# Reading a nanobody interface on KdsC, one mutation at a time

The target is KdsC, the 3-deoxy-D-manno-octulosonate 8-phosphate phosphatase of Gammaproteobacteria, an enzyme on the route to bacterial lipopolysaccharide. The binder is a nanobody of 118 residues.

Target sequence: MRPPVSLRDRAAGIRLLALDADGVLTDGRIFIADASRSEWTTGFSVRDGYGIRAAMRVGIEVAVISGRDSYGLRLRLSELGIRHFSLRCRDKQAALSSLLGELALRPDQAAFVGDDVVDLPAMRLAGLAVAVADAHTEVRDEADWVTSLPGGHGAVREVCDFMLAAQS

Starting nanobody sequence: EVQLQASGGGLVQPGGSLRLSCAASGITLSKYGLSWYRQAPGKQREVVATIIKRGITDYQDSVEGRFTISRDMAKNTVYLQMNSLKPEDTAVYFCNAERYYGKLTEYWGQGTQVTVSS

Everything here, structures and outcomes alike, comes from computer prediction; no binding has been measured. Residues are counted sequentially along each chain, not by an antibody numbering scheme.

The site brings together two parts of the target: its N-terminal end, from Met1 through the helix carrying Val5 to Arg10, and later segments around Met123 to Ala129 and Arg140 to Ser148. In the starting model, the binder's CDR2 reaches the later segments through Lys53 and Arg54. Lys53's side chain hydrogen-bonds to the backbone of the target's Asp141 and Ala143, while Arg54 bonds to backbone between Met123 and Gly127 and pairs its charge with Asp144. CDR3 lies against Trp145, Val146 and Arg140, and framework residues Tyr37 and Val47 rest on Val5.

Each candidate below is a change to the template, the best design so far. It replaces the template only if its predicted binding is better.

## CDR1, beside the N-terminal helix

Q: Ser35 of the binder sits in CDR1 and has no steady contact with the target. What does the mutation Ser35 to Arg do?

A: Predicted binding is reduced, and the template stays as it was. Arg35 now lies against the target's Ser6, and the binder's Ile56 gains contact with Arg10, but Tyr37 and Val47 both lose Val5. A likely reason is that a long, charged side chain disturbs the greasy packing next to it.

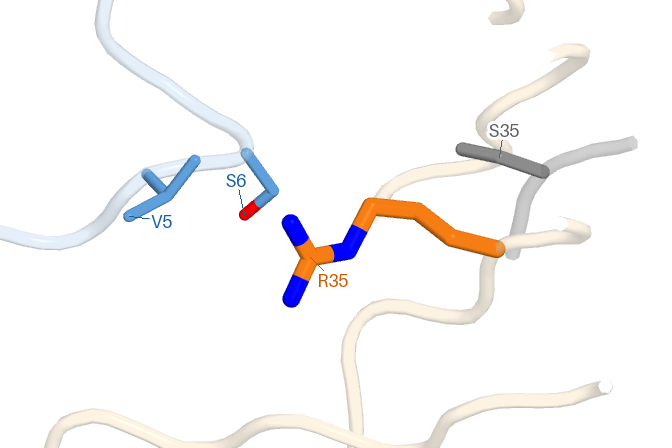
Ser35 to Arg near the target's Val5 and Ser6, with the old side chain in gray, the new one in orange and the target's residues in blue. These views use one predicted model apiece and draw its polar contacts as dashes; the text goes by what most predictions agree on, which may be fewer bonds.

## The tip of CDR3

Q: Two neighbors change together: Tyr100 to Phe and Tyr101 to Asp. Tyr100 packs against the target's Trp145 and shares a backbone-to-backbone hydrogen bond with Val146. Tyr101 hydrogen-bonds to Arg140 and packs on Arg140 and Val146. Is the pair an improvement?

A: No, predicted binding is reduced. Phe100 keeps the backbone bond and touches more of the target, adding Met1, Pro4 and Val146. Asp101, however, has only a glancing contact with Val146, and the binder's Val47 lets go of Val5. The loss of Tyr101's contacts with Arg140 may outweigh the gain next door, though the pair was not separated.

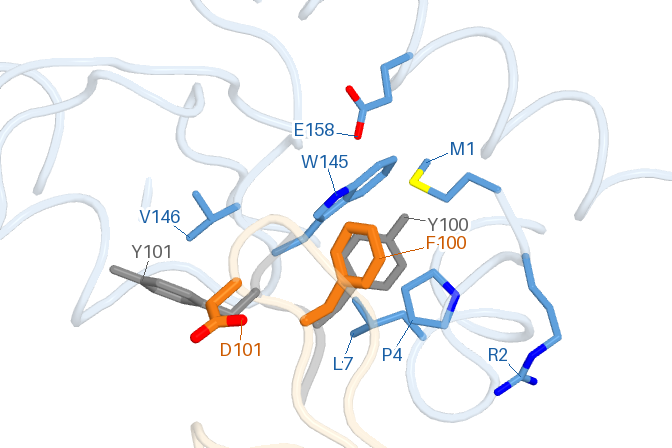
Tyr100 to Phe and Tyr101 to Asp, shown with target residues including Met1, Pro4, Trp145 and Val146.

## CDR2, facing the N-terminal helix

Q: Thr50 in CDR2 grazes the target's Val5, and the acidic Asp9 is not far off. Does Thr50 to Arg help?

A: Predicted binding is reduced, even though Arg50 forms a salt bridge with Asp9 and packs on Ser6. The contacts alone don't explain this result. It is a useful reminder that a new salt bridge does not guarantee a better design.

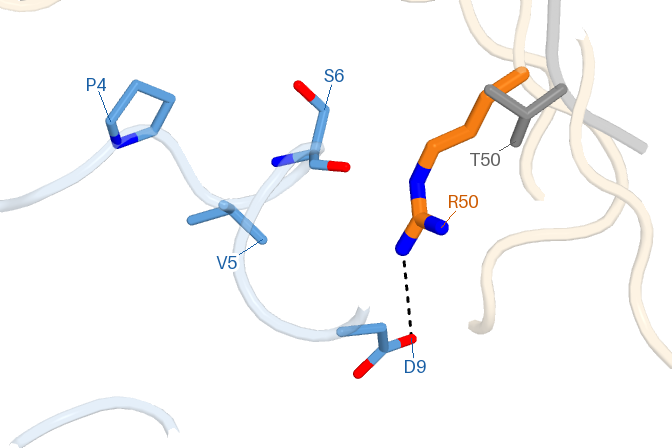
Thr50 to Arg beside the target's Pro4, Val5, Ser6 and Asp9.

Q: Asp58, toward the end of CDR2, makes no steady contact with the target. What follows from replacing its charge with an aromatic ring, Asp58 to Phe?

A: Predicted binding is essentially unchanged, so the template is kept. Phe58 only brushes Pro3 and Val5. Elsewhere, the binder's Glu98 gains a hydrogen bond to the backbone of Leu7 and Tyr100 reaches Phe162, while Tyr37 loses Val5 and Tyr101 loses its packing on Arg140. These gains and losses may roughly cancel.

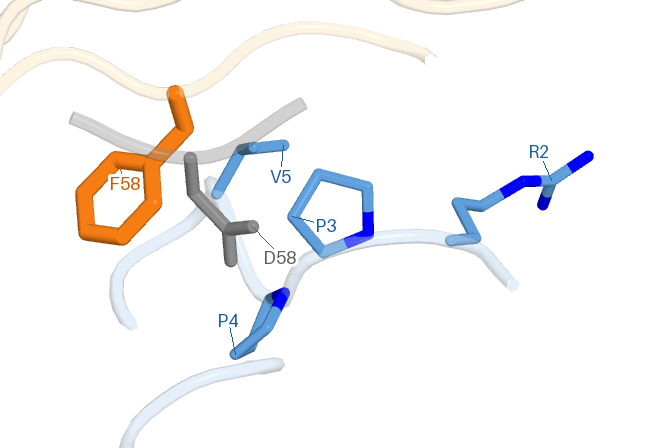
Asp58 to Phe near the target's Arg2, Pro3, Pro4 and Val5.

Q: The next candidate combines Ile52 to Thr with Asp58 to Ser. In the template, Ile52 lightly touches the target's Asp144, and Asp58 still has no steady contact. Do two small polar residues change the picture?

A: Hardly: predicted binding comes out about level, and neither mutation is carried forward. Thr52 makes slight contact with Arg10 and Asp144, and Ser58 finds no steady partner. Tyr37's contact with Val5 and Tyr101's packing on Arg140 are lost. Since neither original side chain was doing much at the interface, a small effect is plausible.

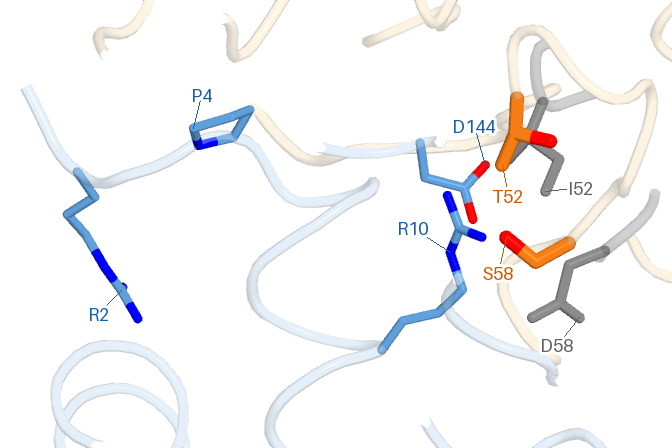
Ile52 to Thr and Asp58 to Ser, with the target's Arg2, Pro4, Arg10 and Asp144.

## CDR2 and CDR3 changed together

Q: Asp58 to Asn is paired with Tyr100 to Glu. Asp58 lacks a steady contact, whereas Tyr100 has its packing on Trp145 and its backbone bond to Val146. Can a negative charge stand in for the tyrosine?

A: Predicted binding is greatly reduced. The model no longer settles on a trustworthy arrangement, so there are no new contacts to interpret. A charged side chain is probably a poor match for the greasy surface around Trp145, but the two mutations were not tested apart.

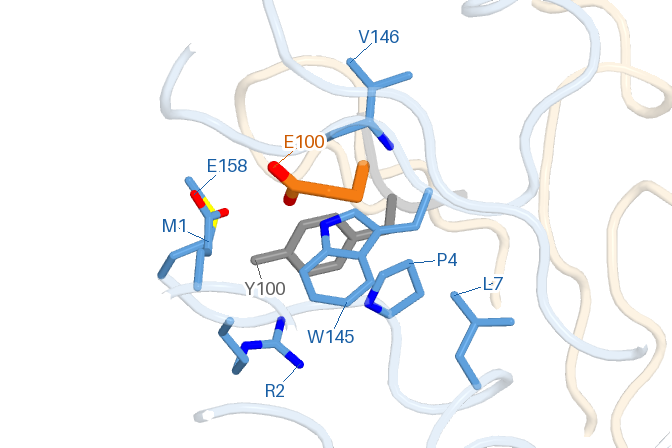
Tyr100 to Glu, drawn with target residues including Met1, Pro4, Leu7 and Trp145.

Q: Now Tyr100 to Arg comes with Gly102 to Asn. Both original residues share backbone hydrogen bonds with the target's Val146, and Tyr100 also packs on Trp145. Does a positive charge fare differently?

A: This candidate also falls far behind the template in predicted binding, again without a dependable pose. Arg100 may suffer from the same mismatch of charge against a greasy surface. Asn102 could contribute too, because it adds a side chain where glycine has none.

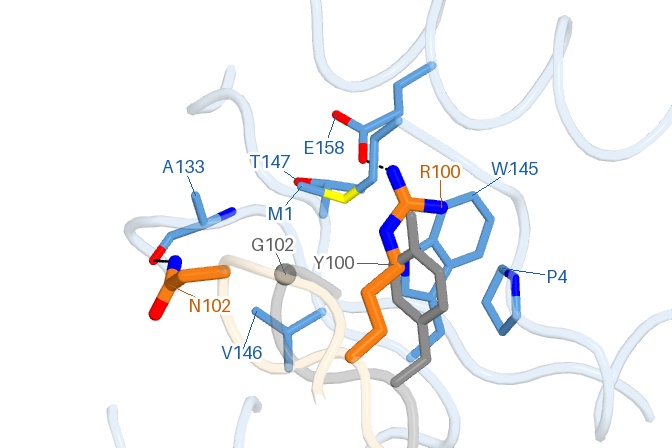
Tyr100 to Arg and Gly102 to Asn near the target's Met1, Pro4, Trp145 and Val146.

Q: What if Arg54 to Tyr is joined with Tyr100 to Gln? Arg54 holds the backbone of the target's Met123, Arg124, Ala126 and Gly127 and forms a salt bridge with Asp144. Tyr100 has the same contacts as before.

A: Predicted binding drops sharply, and the model offers no reliable placement. Tyrosine has no positive charge with which to answer Asp144, which probably matters here. Gln100 is polar where the surroundings are greasy, so the blame cannot be assigned to one position.

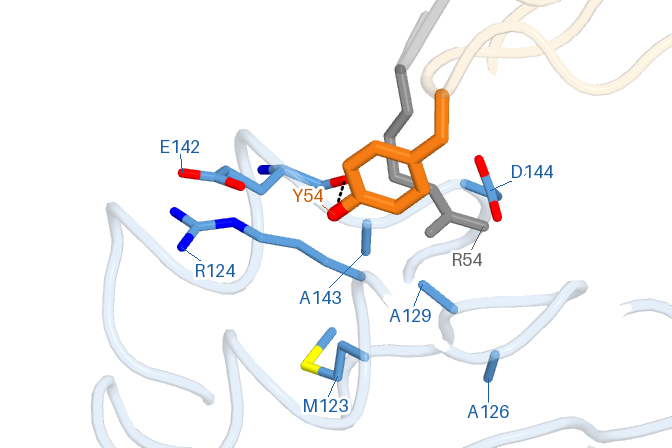
Arg54 to Tyr among target residues including Met123, Ala126, Ala143 and Asp144.

Q: Ile56 to Tyr is combined with Tyr100 to Leu. Ile56, in CDR2, has no steady contact, and Tyr100 still has Trp145 and the backbone of Val146. Does this exchange of shapes pay off?

A: Predicted binding is improved, and both mutations enter the template. Tyr56 packs on the target's Arg10, Asp108, Ala126 and Gly127. Leu100 keeps the backbone bond to Val146 and packs on Met1, Pro4, Leu7 and Trp145. The binder's Arg54 also gains Ala129, and Asp58 gains Arg10. A greasy residue at 100 and a broad ring at 56 seem to suit their surroundings, although their shares of the gain are unknown.

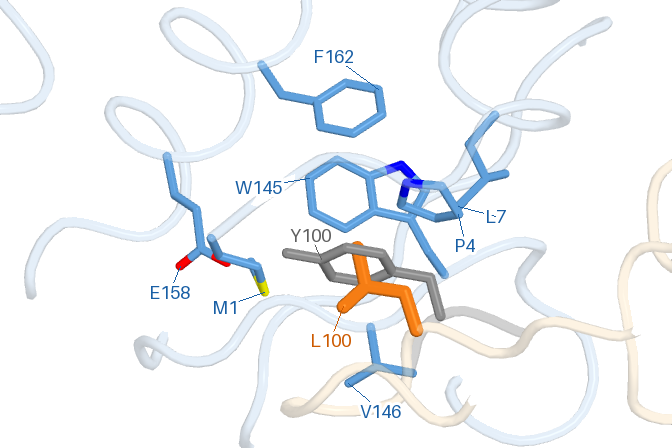
Tyr100 to Leu with the target's Met1, Pro4, Leu7, Trp145 and Phe162 among the residues drawn.

Q: In the new template, Asp58 packs on the target's Asp9 and Arg10 and forms a salt bridge with Arg10. Gly102 keeps its backbone bond to Val146. What do Asp58 to Tyr and Gly102 to Asp do together?

A: Predicted binding is much reduced, and no confident arrangement emerges. Tyr58 cannot supply the negative charge that faced Arg10, and Asp102 puts a charged side chain where there was none. Either change could be responsible.

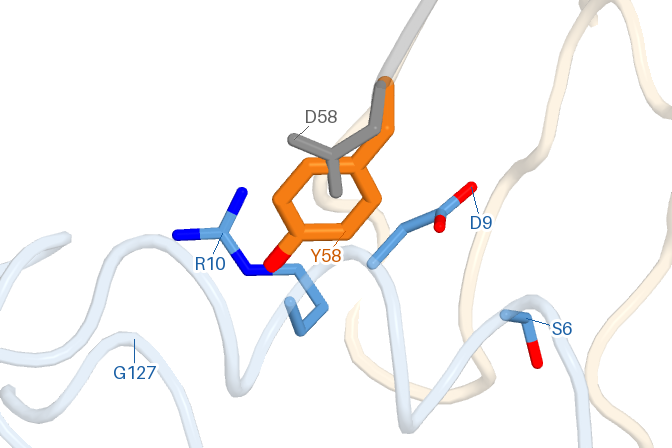
Asp58 to Tyr laid onto the earlier design's pose, near the target's Ser6, Asp9, Arg10 and Gly127.

Q: Thr50 now packs on the target's Ser6, and Tyr101 still bonds to Arg140 while packing on Arg140 and Val146. How does the template take Thr50 to Gln with Tyr101 to Gly?

A: Badly, by a wide margin in predicted binding, and with no pose worth reading in detail. Glycine has no side chain to replace Tyr101's contacts, which is a probable part of the loss. The effect of Gln50 remains unseparated.

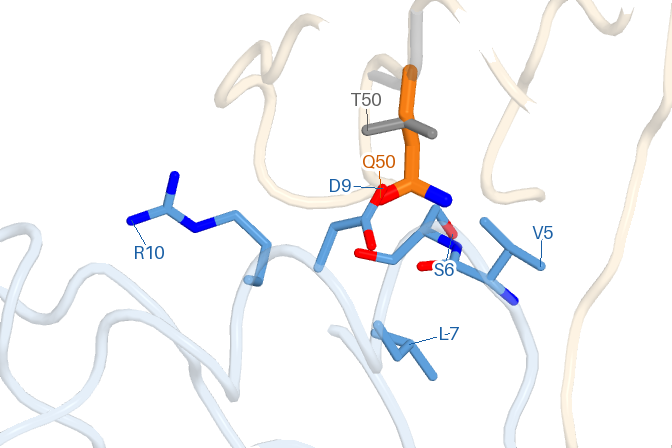
Thr50 to Gln laid onto the earlier design's pose, beside the target's Val5, Ser6, Leu7, Asp9 and Arg10.

## CDR1 and the far end of CDR3

Q: Gly33 in CDR1 grazes the target's Ser6, and Leu104 in CDR3 packs on Pro4. What comes of Gly33 to Ser and Leu104 to Gln?

A: Predicted binding is reduced, and the template holds. Ser33 makes only light contact with Ser6 and Leu7, and Gln104 has just a faint touch on Pro4. The binder's Ile52 shifts its packing from Ser6 to Leu7. Swapping greasy leucine for polar glutamine beside a proline is a likely cost, but this pair was not split either.

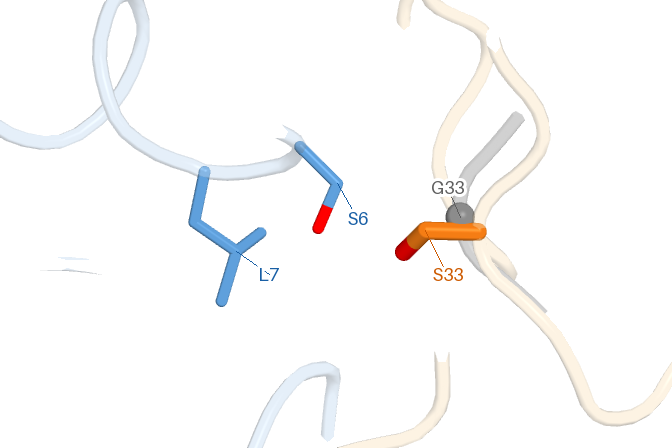
Gly33 to Ser near the target's Ser6 and Leu7.

## The middle of CDR2

Q: Ile51 has no steady contact with the target. Is Ile51 to Leu, a swap between two greasy residues of similar size, a harmless one?

A: Far from it: predicted binding is greatly reduced, and the model loses its confident pose. The contacts offer no explanation, since Ile51 had none to lose. An effect on the shape of the loop is possible, but nothing here shows it.

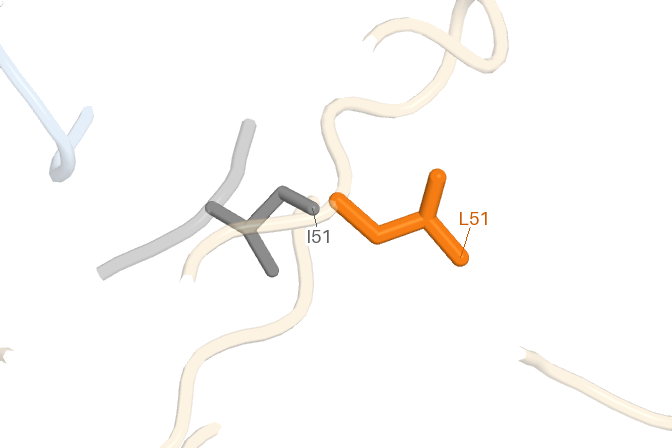
Ile51 to Leu, with no target residue close enough to be drawn.

Q: Lys53 to Arg keeps a positive charge where the side chain bonds to the backbone of the target's Asp141 and Ala143. It arrives with Gly102 to Tyr, at the residue whose backbone bonds to Val146. Do the larger side chains help?

A: Predicted binding is reduced, despite a longer list of contacts. Arg53 keeps both bonds and packs on Asp144. Tyr102 keeps the backbone bond, packs on Ala133 and Val146, and hydrogen-bonds to Arg140 and to the backbone of Ala133. The binder's Asp58 does lose its packing on Arg10, but the contacts do not clearly account for the result.

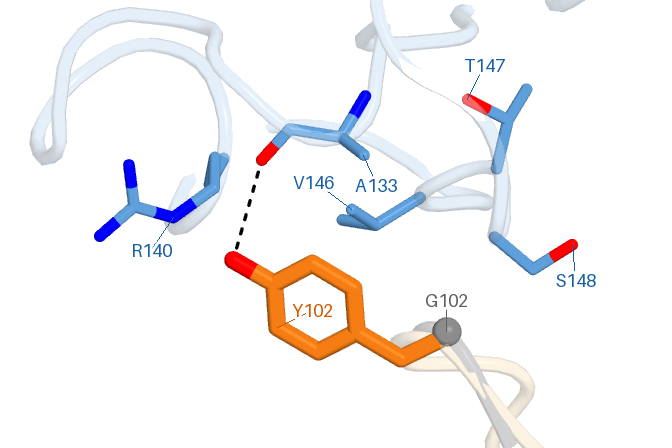
Gly102 to Tyr near the target's Ala133, Arg140, Val146, Thr147 and Ser148.

Q: Lys53 to Arg returns, now with Ile52 to Tyr. Ile52 packs on the target's Ser6, Arg10 and Asp144, and Lys53 has its two backbone bonds. Is there room for a large ring at 52?

A: Predicted binding is much reduced. Tyr52 packs on Leu7 and Arg10 and bonds to Arg10's backbone, but Arg53 keeps only the bond to Asp141, loses Ala143 and packs on Glu142. Asp58 again loses its packing on Arg10. The bulk of Tyr52 may push its neighbors out of place, though Arg53 could share the blame.

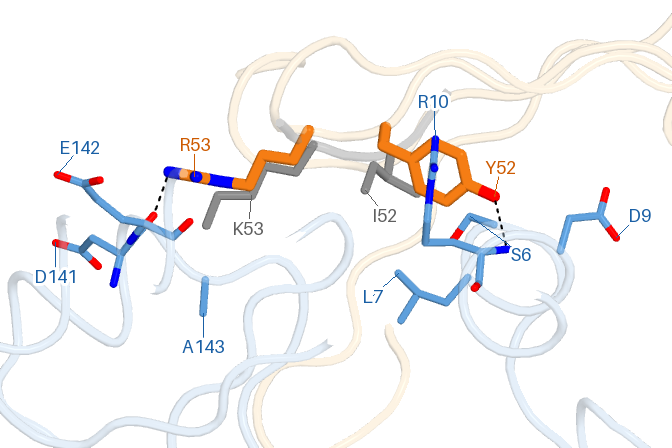
Lys53 to Arg and Ile52 to Tyr, with the target's Leu7, Arg10, Asp141 and Ala143 among the residues drawn.

Q: With Lys53 left alone, Ile52 to Ser goes the other way in size. It gives up a side chain that packs on Ser6, Arg10 and Asp144. Is that too much to lose?

A: Predicted binding is improved, and Ser52 joins the template. Ser52 itself only lightly touches the target's Ser6 and Leu7. The binder's Arg54 loses Ala129, and Asp58 loses both its packing on Arg10 and its salt bridge there, while Leu100 gains Phe162. The smaller side chain may let the loops settle better, but the contact changes alone do not make the gain obvious.

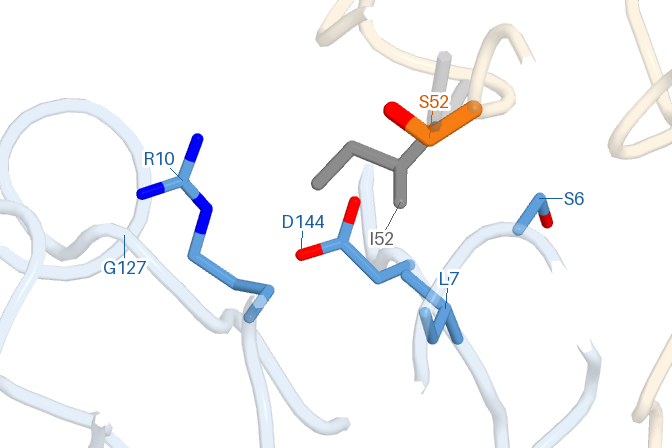
Ile52 to Ser near the target's Ser6, Leu7, Arg10, Gly127 and Asp144.

## The finished interface

The best design carries Ile52 to Ser, Ile56 to Tyr and Tyr100 to Leu. Its predicted binding is far better than the starting design's, and the model of its interface is moderately confident.

Final nanobody sequence: EVQLQASGGGLVQPGGSLRLSCAASGITLSKYGLSWYRQAPGKQREVVATISKRGYTDYQDSVEGRFTISRDMAKNTVYLQMNSLKPEDTAVYFCNAERLYGKLTEYWGQGTQVTVSS

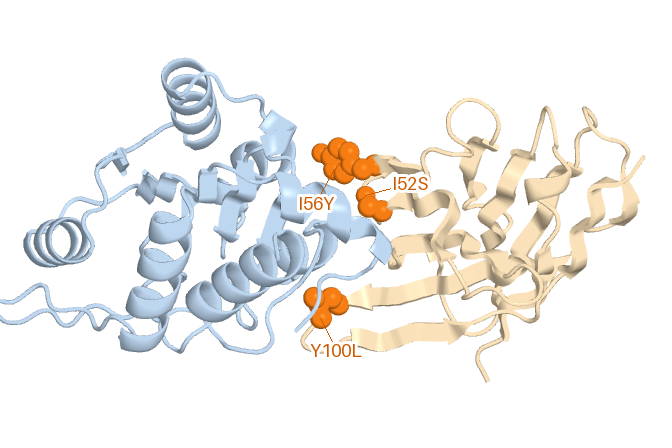
The whole final complex, with the target in pale blue, the binder in pale orange and the side chains that differ from the start as orange spheres.

## What this target wants from a binder

The predictions favor a greasy, uncharged residue at 100, set among the target's Met1, Pro4, Trp145 and Phe162. Leucine is in the best design, while candidates with Glu, Arg or Gln there all fell far behind, each alongside a second mutation. Leu104, on Pro4, looks worth keeping for similar reasons.

In CDR2, they favor Arg54 for the target's Asp144 and nearby backbone, and Lys53 for the backbone of Asp141 and Ala143. Arginine at 53 appeared only in weaker candidates, always with a partner. A tyrosine at 56 suits Arg10 and Gly127, and a small residue at 52 is preferred, with serine the one change there tested alone.

Tyr101 is best kept for Arg140 and Val146, and Gly102 for its backbone bond to Val146; every candidate that altered either did worse, though always in company. Avoid arginine at 35 or 50 and leucine at 51, each of which lowered predicted binding by itself.

Position 58 is less settled. Phenylalanine changed little, and in the final model Asp58 sits close to the target's Asp9, a pairing of like charges that remains a possible weak spot. Above all, more contacts did not reliably mean a better prediction, so a new bond is best judged by what happens to the rest of the interface.